Student: The target is a PqqD family protein from a Clostridiales bacterium: MKIKNGFILSRVGDDMVAVATGELSGEFSNLIVLNSVGTFLWEKLSAEGGADAESLASAVLEEYEIDEKTARADISVFLDRLSAAGILEN

The starting antibody Fv, numbered sequentially along each chain, is: VH: QVQLQESGGGLVQPRGSLKLSCAASGFTFSDYNMNWVRQAPGKGLEWVARILIKFFSLATYYADSVRDRFTISRDDSQSMLYLQMNNLKTEDTGIYYCVRDKRRDLPAYWGQGTTLTVSS VL: DIQLTQSPSSLAVSAGEKVTMNCKSSQNLLYSLIKKNVLAWYRQKPGQSPKLLIYWASTRASGVPDRFTGSGSGTDFTLTISSVQAEDLAVYYCKQYDGQHTFGGGTKLEIK

A model of the two together, with the target as the first chain:
Amino acid sequence: MKIKNGFILSRVGDDMVAVATGELSGEFSNLIVLNSVGTFLWEKLSAEGGADAESLASAVLEEYEIDEKTARADISVFLDRLSAAGILEN
Amino acid sequence: QVQLQESGGGLVQPRGSLKLSCAASGFTFSDYNMNWVRQAPGKGLEWVARILIKFFSLATYYADSVRDRFTISRDDSQSMLYLQMNNLKTEDTGIYYCVRDKRRDLPAYWGQGTTLTVSS
Amino acid sequence: DIQLTQSPSSLAVSAGEKVTMNCKSSQNLLYSLIKKNVLAWYRQKPGQSPKLLIYWASTRASGVPDRFTGSGSGTDFTLTISSVQAEDLAVYYCKQYDGQHTFGGGTKLEIK
Repeated sequence: MKIKNGFILSRVGDDMVAVATGELSGEFSNLIVLNSVGTFLWEKLSAEGGADAESLASAVLEEYEIDEKTARADISVFLDRLSAAGILEN
Repeated sequence: QVQLQESGGGLVQPRGSLKLSCAASGFTFSDYNMNWVRQAPGKGLEWVARILIKFFSLATYYADSVRDRFTISRDDSQSMLYLQMNNLKTEDTGIYYCVRDKRRDLPAYWGQGTTLTVSS
Repeated sequence: DIQLTQSPSSLAVSAGEKVTMNCKSSQNLLYSLIKKNVLAWYRQKPGQSPKLLIYWASTRASGVPDRFTGSGSGTDFTLTISSVQAEDLAVYYCKQYDGQHTFGGGTKLEIK
């Protein structure tokens, strides 16, 4: 899974906002607000080669003191929202 | 400078109630999971309760010894951690520490503690 | 709750000696996804707040001297101090951090 090319991140207070640019802006006119964990996951999904749910869970478990069950559940919700919004590509 | 300042400790009779506060500064409070840890006089450390960040649904965890009597909460807009303690018992006596979870390269941070005494 | 049993409860050694203390968990602490154990070691010097020494069972926290070594996996864990120094006088706690947290009862280290 990978974030579609054409998003940029901009800081607003303690949050990050993802904004579509170029041709992508015709499909995505709304701002995408990310907290610090959402930004952490977004950056991994934007990296070369993208990420899968397993690698995201591994990264979260190493970054935060969190149990695997909670991490996987909340990552799944995050990914479902991005997928439903058409933000992800394979 | 990271700071955690506990307050609200004191002397309370058994079955009483008390609310502890922890004011946080020097870091983005909403990015860190938070804990209460206590230590009875001359005894070891006992983890009490934990609350996660909003991304993890503010999930809460409690030691069996305090479950259903204590409630942990946080106010991210004010950078405050709380512990509501009900039906207090003499075994709840001790120093209560506000503790910020470790993240990868950032160490866990412990406050100086606030003292609770439960006695008749 | 996961229980942690530490042994011995106390010991006294001379400076320069090797010290080994143990922590046993009632449940497996290995996270198979990352192949790491959710087990930490803390040191509490007299009159001070506890300090993290080891996390993931064997990873030293920043600034912790290399004489401190954590080892073990699953349910059995060990903290070793290869050459004890006077400032190592403390109580040492193991801690598990799988959702809920648990501290062991502590091992008190005294220097003769």

Tutor: The structures, and the effect of each sequence change, are inferred from computation rather than measured.

Student: I'd welcome your opinion on whether VL Leu33Thr + VL Gly99Gln pushes affinity up or down.

Tutor: Neither direction, the prediction suggests, so the start remains the running best. In CDR-L1, VL Leu33 rests against target Ala57, Ser58 and Glu68. Threonine keeps these and adds hydrogen bonds to target Glu68 and Arg72, while VL Gln99 in CDR-L3 settles against target Asp67. However, VH Ser57 and VH Tyr61 each lose a hydrogen bond, which may offset the gains.

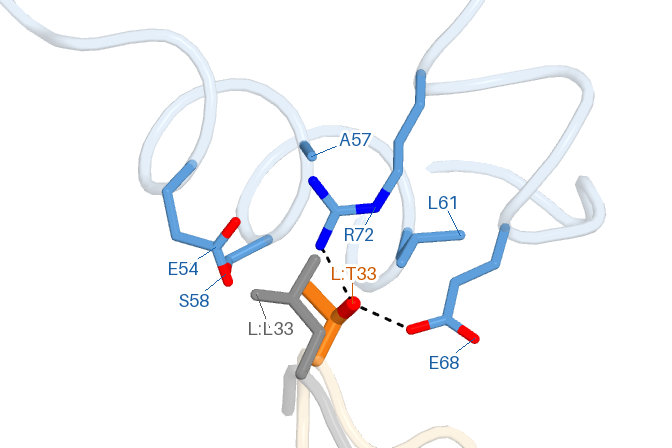
VL Leu33Thr near target Glu68 and Arg72, with the old side chain gray, the new one orange and target residues blue. The close-ups each come from a single predicted structure, whose polar contacts are dashed; a bond that most other predictions lack is treated as absent in the text.

Student: Up, down, or flat: binding after VH Ile53Tyr + VH Phe55Lys?

Tutor: Predicted to go far down. In CDR-H2, VH Ile53 only grazes the target, but VH Phe55 lies against target Val37, Leu41, Asp74 and Phe78. Lysine may suit that largely hydrophobic patch poorly, or tyrosine may crowd the loop. The variant cannot be placed reliably on the target, so both ideas are conjecture.

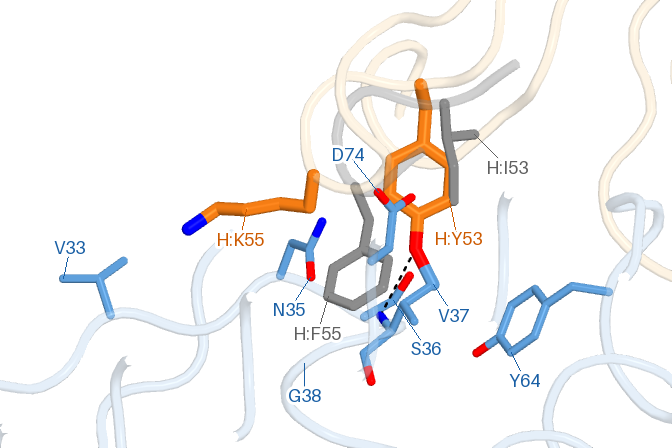
VH Ile53Tyr + VH Phe55Lys, with target Val37, Tyr64 and Asp74.

Student: So if I introduce VH Arg104Lys, does binding go down?

Tutor: No, it is expected to hold steady, and the running best is unchanged. This CDR-H3 residue loses its salt bridges to target Glu62 and Glu63, but still leans on Glu63 and shares a backbone hydrogen bond with it. That bond needs no particular side chain, which may explain the tolerance.

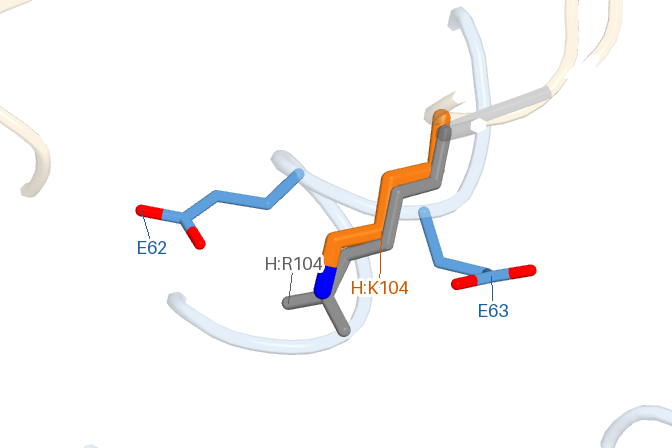
VH Arg104Lys beside target Glu62 and Glu63.

Student: Is the VH Phe55Tyr variant a stronger binder?

Tutor: No, it is predicted to be weaker, so phenylalanine stays. The ring keeps target Val37 and Asp74 and picks up Asn35, but leaves Leu41 and Phe78. Tyrosine differs only by a hydroxyl, which is probably costly to bury among those nonpolar side chains.

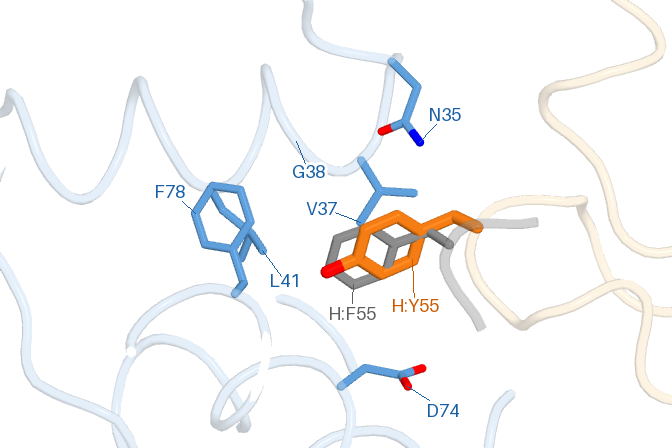
VH Phe55Tyr with target Val37, Leu41, Asp74 and Phe78.

Student: Say whether VH Asn33Gln + VL Gly99Gln hurts or helps binding.

Tutor: It helps in the prediction, and this becomes the running best. In CDR-H1, VH Gln33 keeps asparagine's hydrogen bond to the backbone of target Glu65. VL Gln99 rests on target Asp67, which glycine hardly reaches. Some VH contacts disappear, so the gain isn't fully explained, and neither substitution can take sole credit.

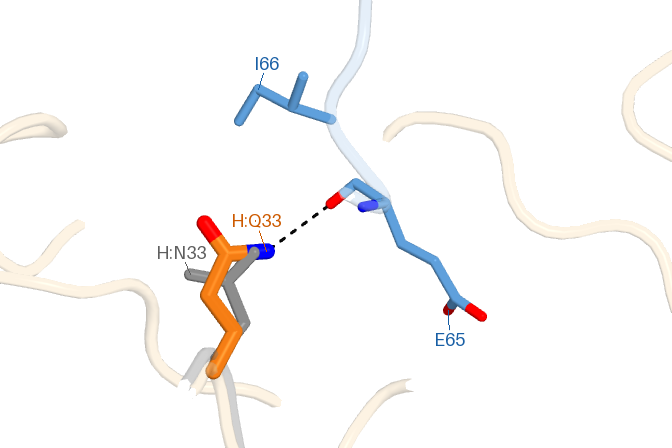
VH Asn33Gln beside target Glu65 and Ile66.

Student: Which way does VH Phe55Tyr + VH Lys102Arg push affinity?

Tutor: Down, as modelled. In CDR-H3, VH Arg102 trades a backbone hydrogen bond for a salt bridge with target Glu65. VH Tyr55 hydrogen-bonds to target Asp74 but again gives up Leu41 and Phe78. Since that tyrosine is unfavorable alone, it plausibly contributes here.

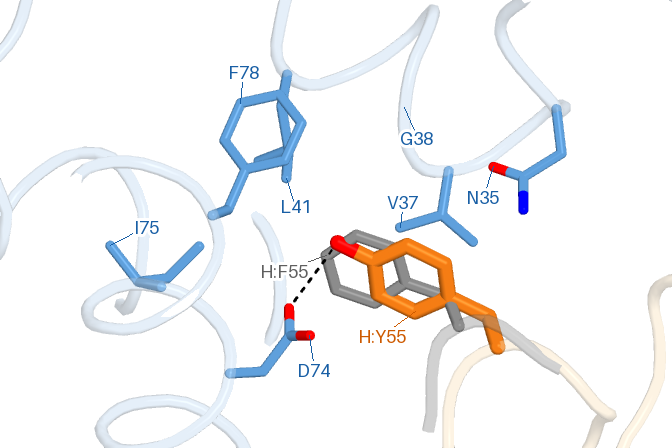
VH Phe55Tyr with target Asn35, Leu41, Asp74 and Phe78.

Student: Up, down, or flat after VH Arg50Ser + VL Leu33Arg?

Tutor: Predicted binding falls steeply. VH Arg50 in CDR-H2 hydrogen-bonds to the backbone of target Glu65, a reach serine probably cannot match. Arginine at VL 33 might seem suited to nearby target Glu54 and Glu68, but no trustworthy complex emerges to show what either replacement does.

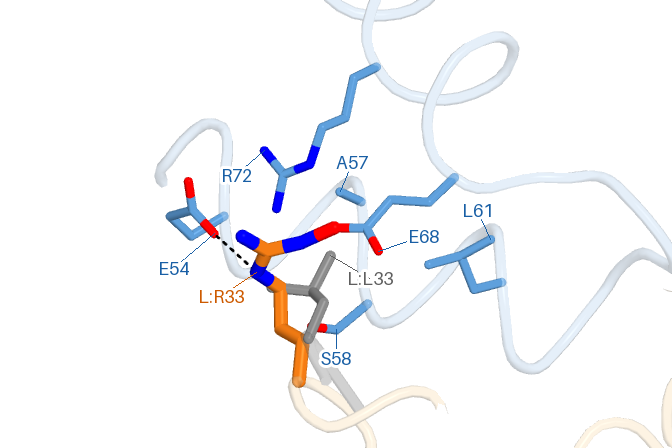
VL Leu33Arg with target Glu54, Ser58 and Glu68.

Student: If I introduce VH Phe55Ala + VH Phe56Ile, does binding go down?

Tutor: Yes, it is predicted to drop sharply. VH Ala55 retains only target Asn35 and Val37. VH Phe56 spans target Val60, Tyr64, Ile66, Thr70 and Asp74, whereas isoleucine reaches just Ile66. Removing both rings probably leaves too much nonpolar surface uncovered.

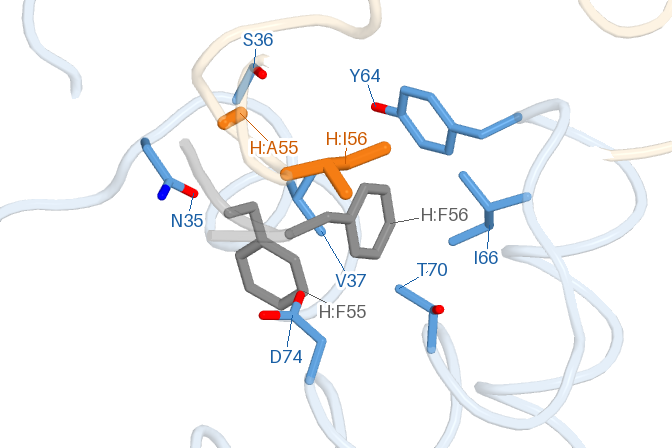
VH Phe55Ala + VH Phe56Ile with target Val37, Tyr64, Ile66 and Asp74.

Student: Is the VH Asp101Tyr variant a stronger binder?

Tutor: No, it is computed to be much weaker. VH Asp101 in CDR-H3 sits close to target Glu65, so removing the like charge looks attractive. Tyrosine still touches Glu65, but hydrogen bonds vanish between VH Arg103 and target Tyr64, and between the backbones of VH Arg104 and target Glu63. Perhaps aspartate supports a loop shape that the bulky ring disturbs.

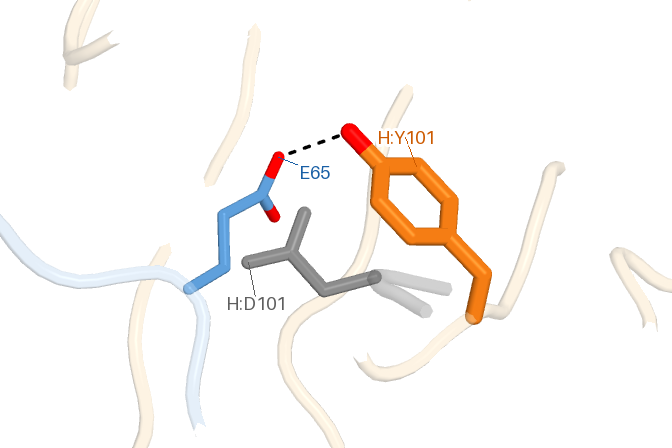
VH Asp101Tyr beside target Glu65.

Student: Say whether VH Phe55His + VH Ser57Thr hurts or helps.

Tutor: Neither, by prediction, so the pair isn't kept. VH His55 loses target Leu41 and Phe78 but hydrogen-bonds to Asn35 and Asp74, which may compensate. In the same loop, VH Ser57 only brushes target Asp74, and threonine finds no lasting contact.

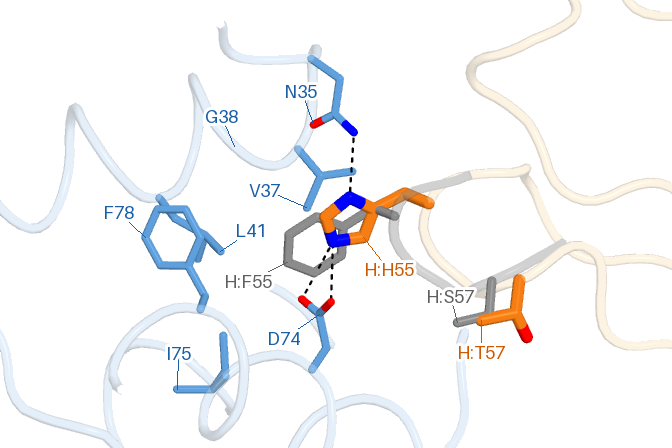
VH Phe55His + VH Ser57Thr with target Asn35, Val37 and Asp74.

Student: What's your opinion of VH Ser57Phe + VH Arg103Tyr: affinity up or down?

Tutor: Down, by a large predicted margin. VH Phe57 gains contact with target Asp74 and Val77. In CDR-H3, VH Tyr103 stays against target Tyr64 but lacks arginine's hydrogen bond to it and its salt bridge to target Glu63. Losing a positive charge beside this acidic stretch is a plausible cause, though the two substitutions aren't separated.

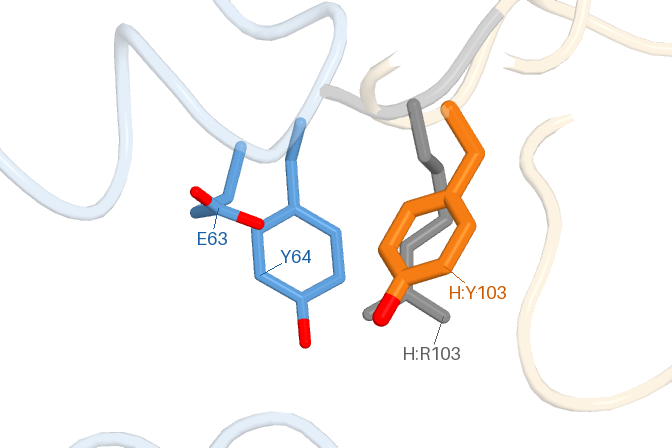
VH Arg103Tyr beside target Glu63 and Tyr64.

Student: Up, down, or flat: binding after VH Gln33Trp + VL Tyr31Ala?

Tutor: Down, in the prediction. VH Trp33 preserves the hydrogen bond to target Glu65's backbone and adds contact with Val37 and Tyr64. But VL Tyr31 in CDR-L1 covers target Leu61 and Asp67, and alanine holds neither. That loss may outweigh the gain, or tryptophan may unsettle the CDR-H2 rings, whose contacts shift.

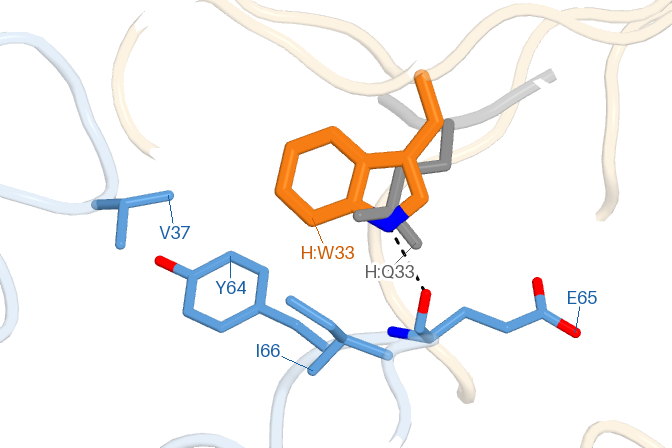
VH Gln33Trp with target Val37, Tyr64 and Glu65.

Student: So with VH Asp31Tyr + VH Phe55Asp, does binding go down?

Tutor: No, modelled binding stays about level, and the running best stands. In CDR-H1, VH Tyr31 touches target Ser36 without aspartate's hydrogen bond. VH Asp55 abandons target Leu41, Asp74 and Phe78, but hydrogen-bonds to Asn35 and the backbone of Ser36 and Val37. As with histidine, polar bonds may make up for lost packing.

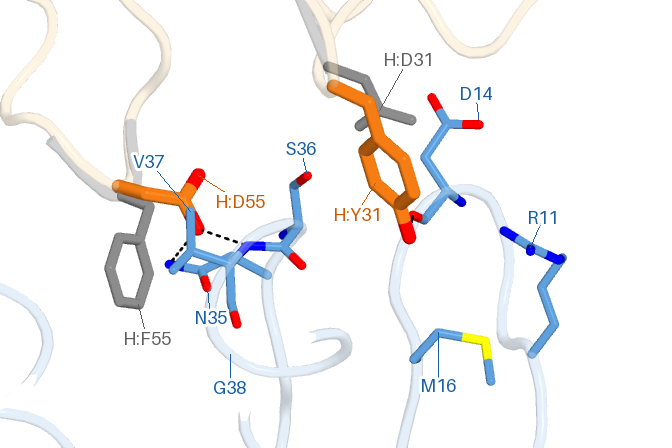
VH Asp31Tyr + VH Phe55Asp with target Asn35, Ser36 and Val37.

Student: Does VH Phe55Ser + VH Ser57Arg make a stronger binder?

Tutor: No, a weaker one is predicted. VH Ser55 hydrogen-bonds to target Asn35 and the backbone of Val37, but covers far less than phenylalanine, and VH Arg57 merely skims target Val77. Hydrogen bonds here apparently don't guarantee compensation, although the arginine could carry its own cost.

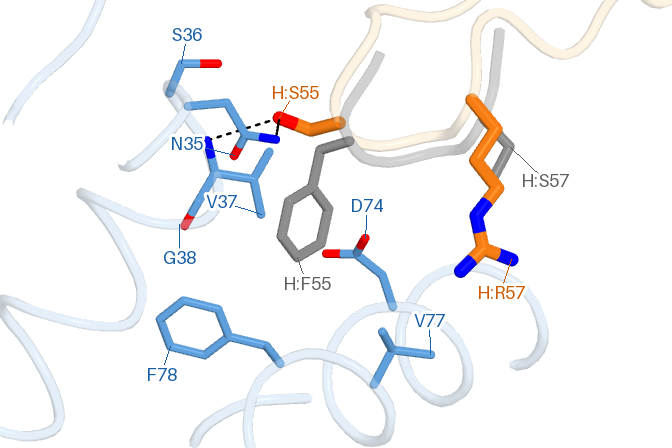
VH Phe55Ser + VH Ser57Arg with target Asn35, Val37 and Val77.

Student: Say whether VH Arg104Lys + VL Leu33Thr hurts or helps.

Tutor: It helps predicted binding, and both join the running best. Unlike leucine, VL Thr33 offers a hydroxyl, and it hydrogen-bonds to target Glu68 and Arg72. VH Lys104 loses arginine's salt bridges but keeps the backbone bond to target Glu63, while VH Lys102 gains a salt bridge to target Glu65. Each substitution also appears in an earlier trial with a flat outcome, so the benefit seems to depend on the combination or the background.

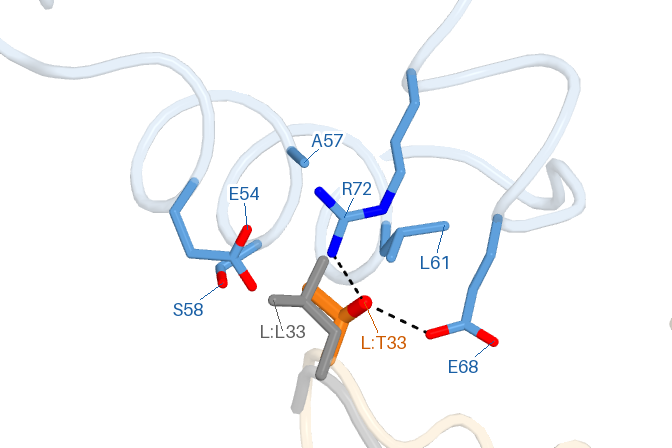
VL Leu33Thr with target Leu61, Glu68 and Arg72.

Student: I'd welcome your view on whether VH Ile53Val moves affinity up or down.

Tutor: Up, as computed, making this the running best. Isoleucine lightly touches target Val37 and Tyr64, and valine only Val37, while VH Phe56 gains contact with target Val37. Trimming a carbon may let the loop settle, but the contacts explain little.

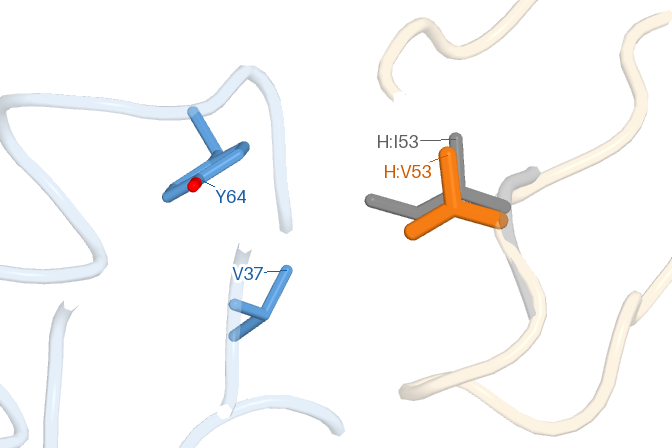
VH Ile53Val near target Val37 and Tyr64.

Student: Which design comes out best overall?

Tutor: The one carrying VH Asn33Gln + VH Ile53Val + VH Arg104Lys + VL Leu33Thr + VL Gly99Gln. It is predicted to bind far better than the start, with a confidently modelled interface. Its sequence is: VH: QVQLQESGGGLVQPRGSLKLSCAASGFTFSDYQMNWVRQAPGKGLEWVARILVKFFSLATYYADSVRDRFTISRDDSQSMLYLQMNNLKTEDTGIYYCVRDKRKDLPAYWGQGTTLTVSS VL: DIQLTQSPSSLAVSAGEKVTMNCKSSQNLLYSTIKKNVLAWYRQKPGQSPKLLIYWASTRASGVPDRFTGSGSGTDFTLTISSVQAEDLAVYYCKQYDQQHTFGGGTKLEIK

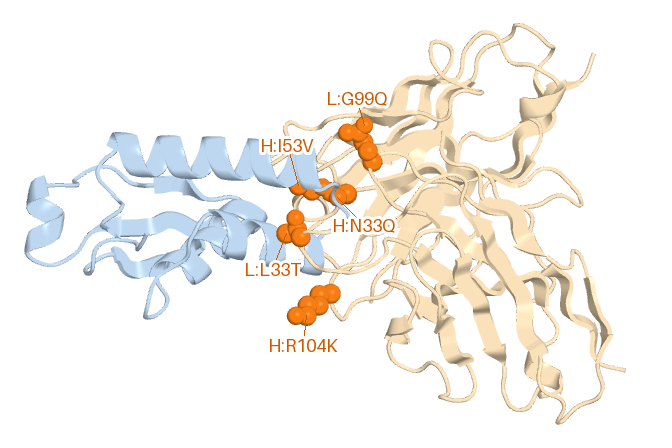
The final complex, with the target pale blue, the binder pale orange and side chains that differ from the start as orange spheres.

Student: What does this target want from a binder?

Tutor: The predictions favor positive charges and hydrogen-bond donors along target Glu62 to Glu65. In the final complex, VH Lys102, Arg103 and Lys104 pair with target Glu65, Glu63 and Glu62 respectively, while VH Gln33 and Arg50 hold the backbone of target Glu65.

They also favor phenylalanines at VH 55 and 56, covering target Val37, Leu41, Ile66 and Phe78, with a compact valine at VH 53. Histidine or aspartate at VH 55 is tolerated in the pairs tried, without improvement. On VL, the preferred set is an aromatic Tyr31 over target Leu61, a small polar Thr33 at target Glu68 and Arg72, and Gln99 against target Asp67.

The predictions argue most directly against tyrosine at VH 55 or VH 101. From paired substitutions, and so less certainly, they also discourage shrinking both CDR-H2 rings, combining a bulky VH 53 with lysine at VH 55, or giving up VH Arg50, VH Arg103 or VL Tyr31.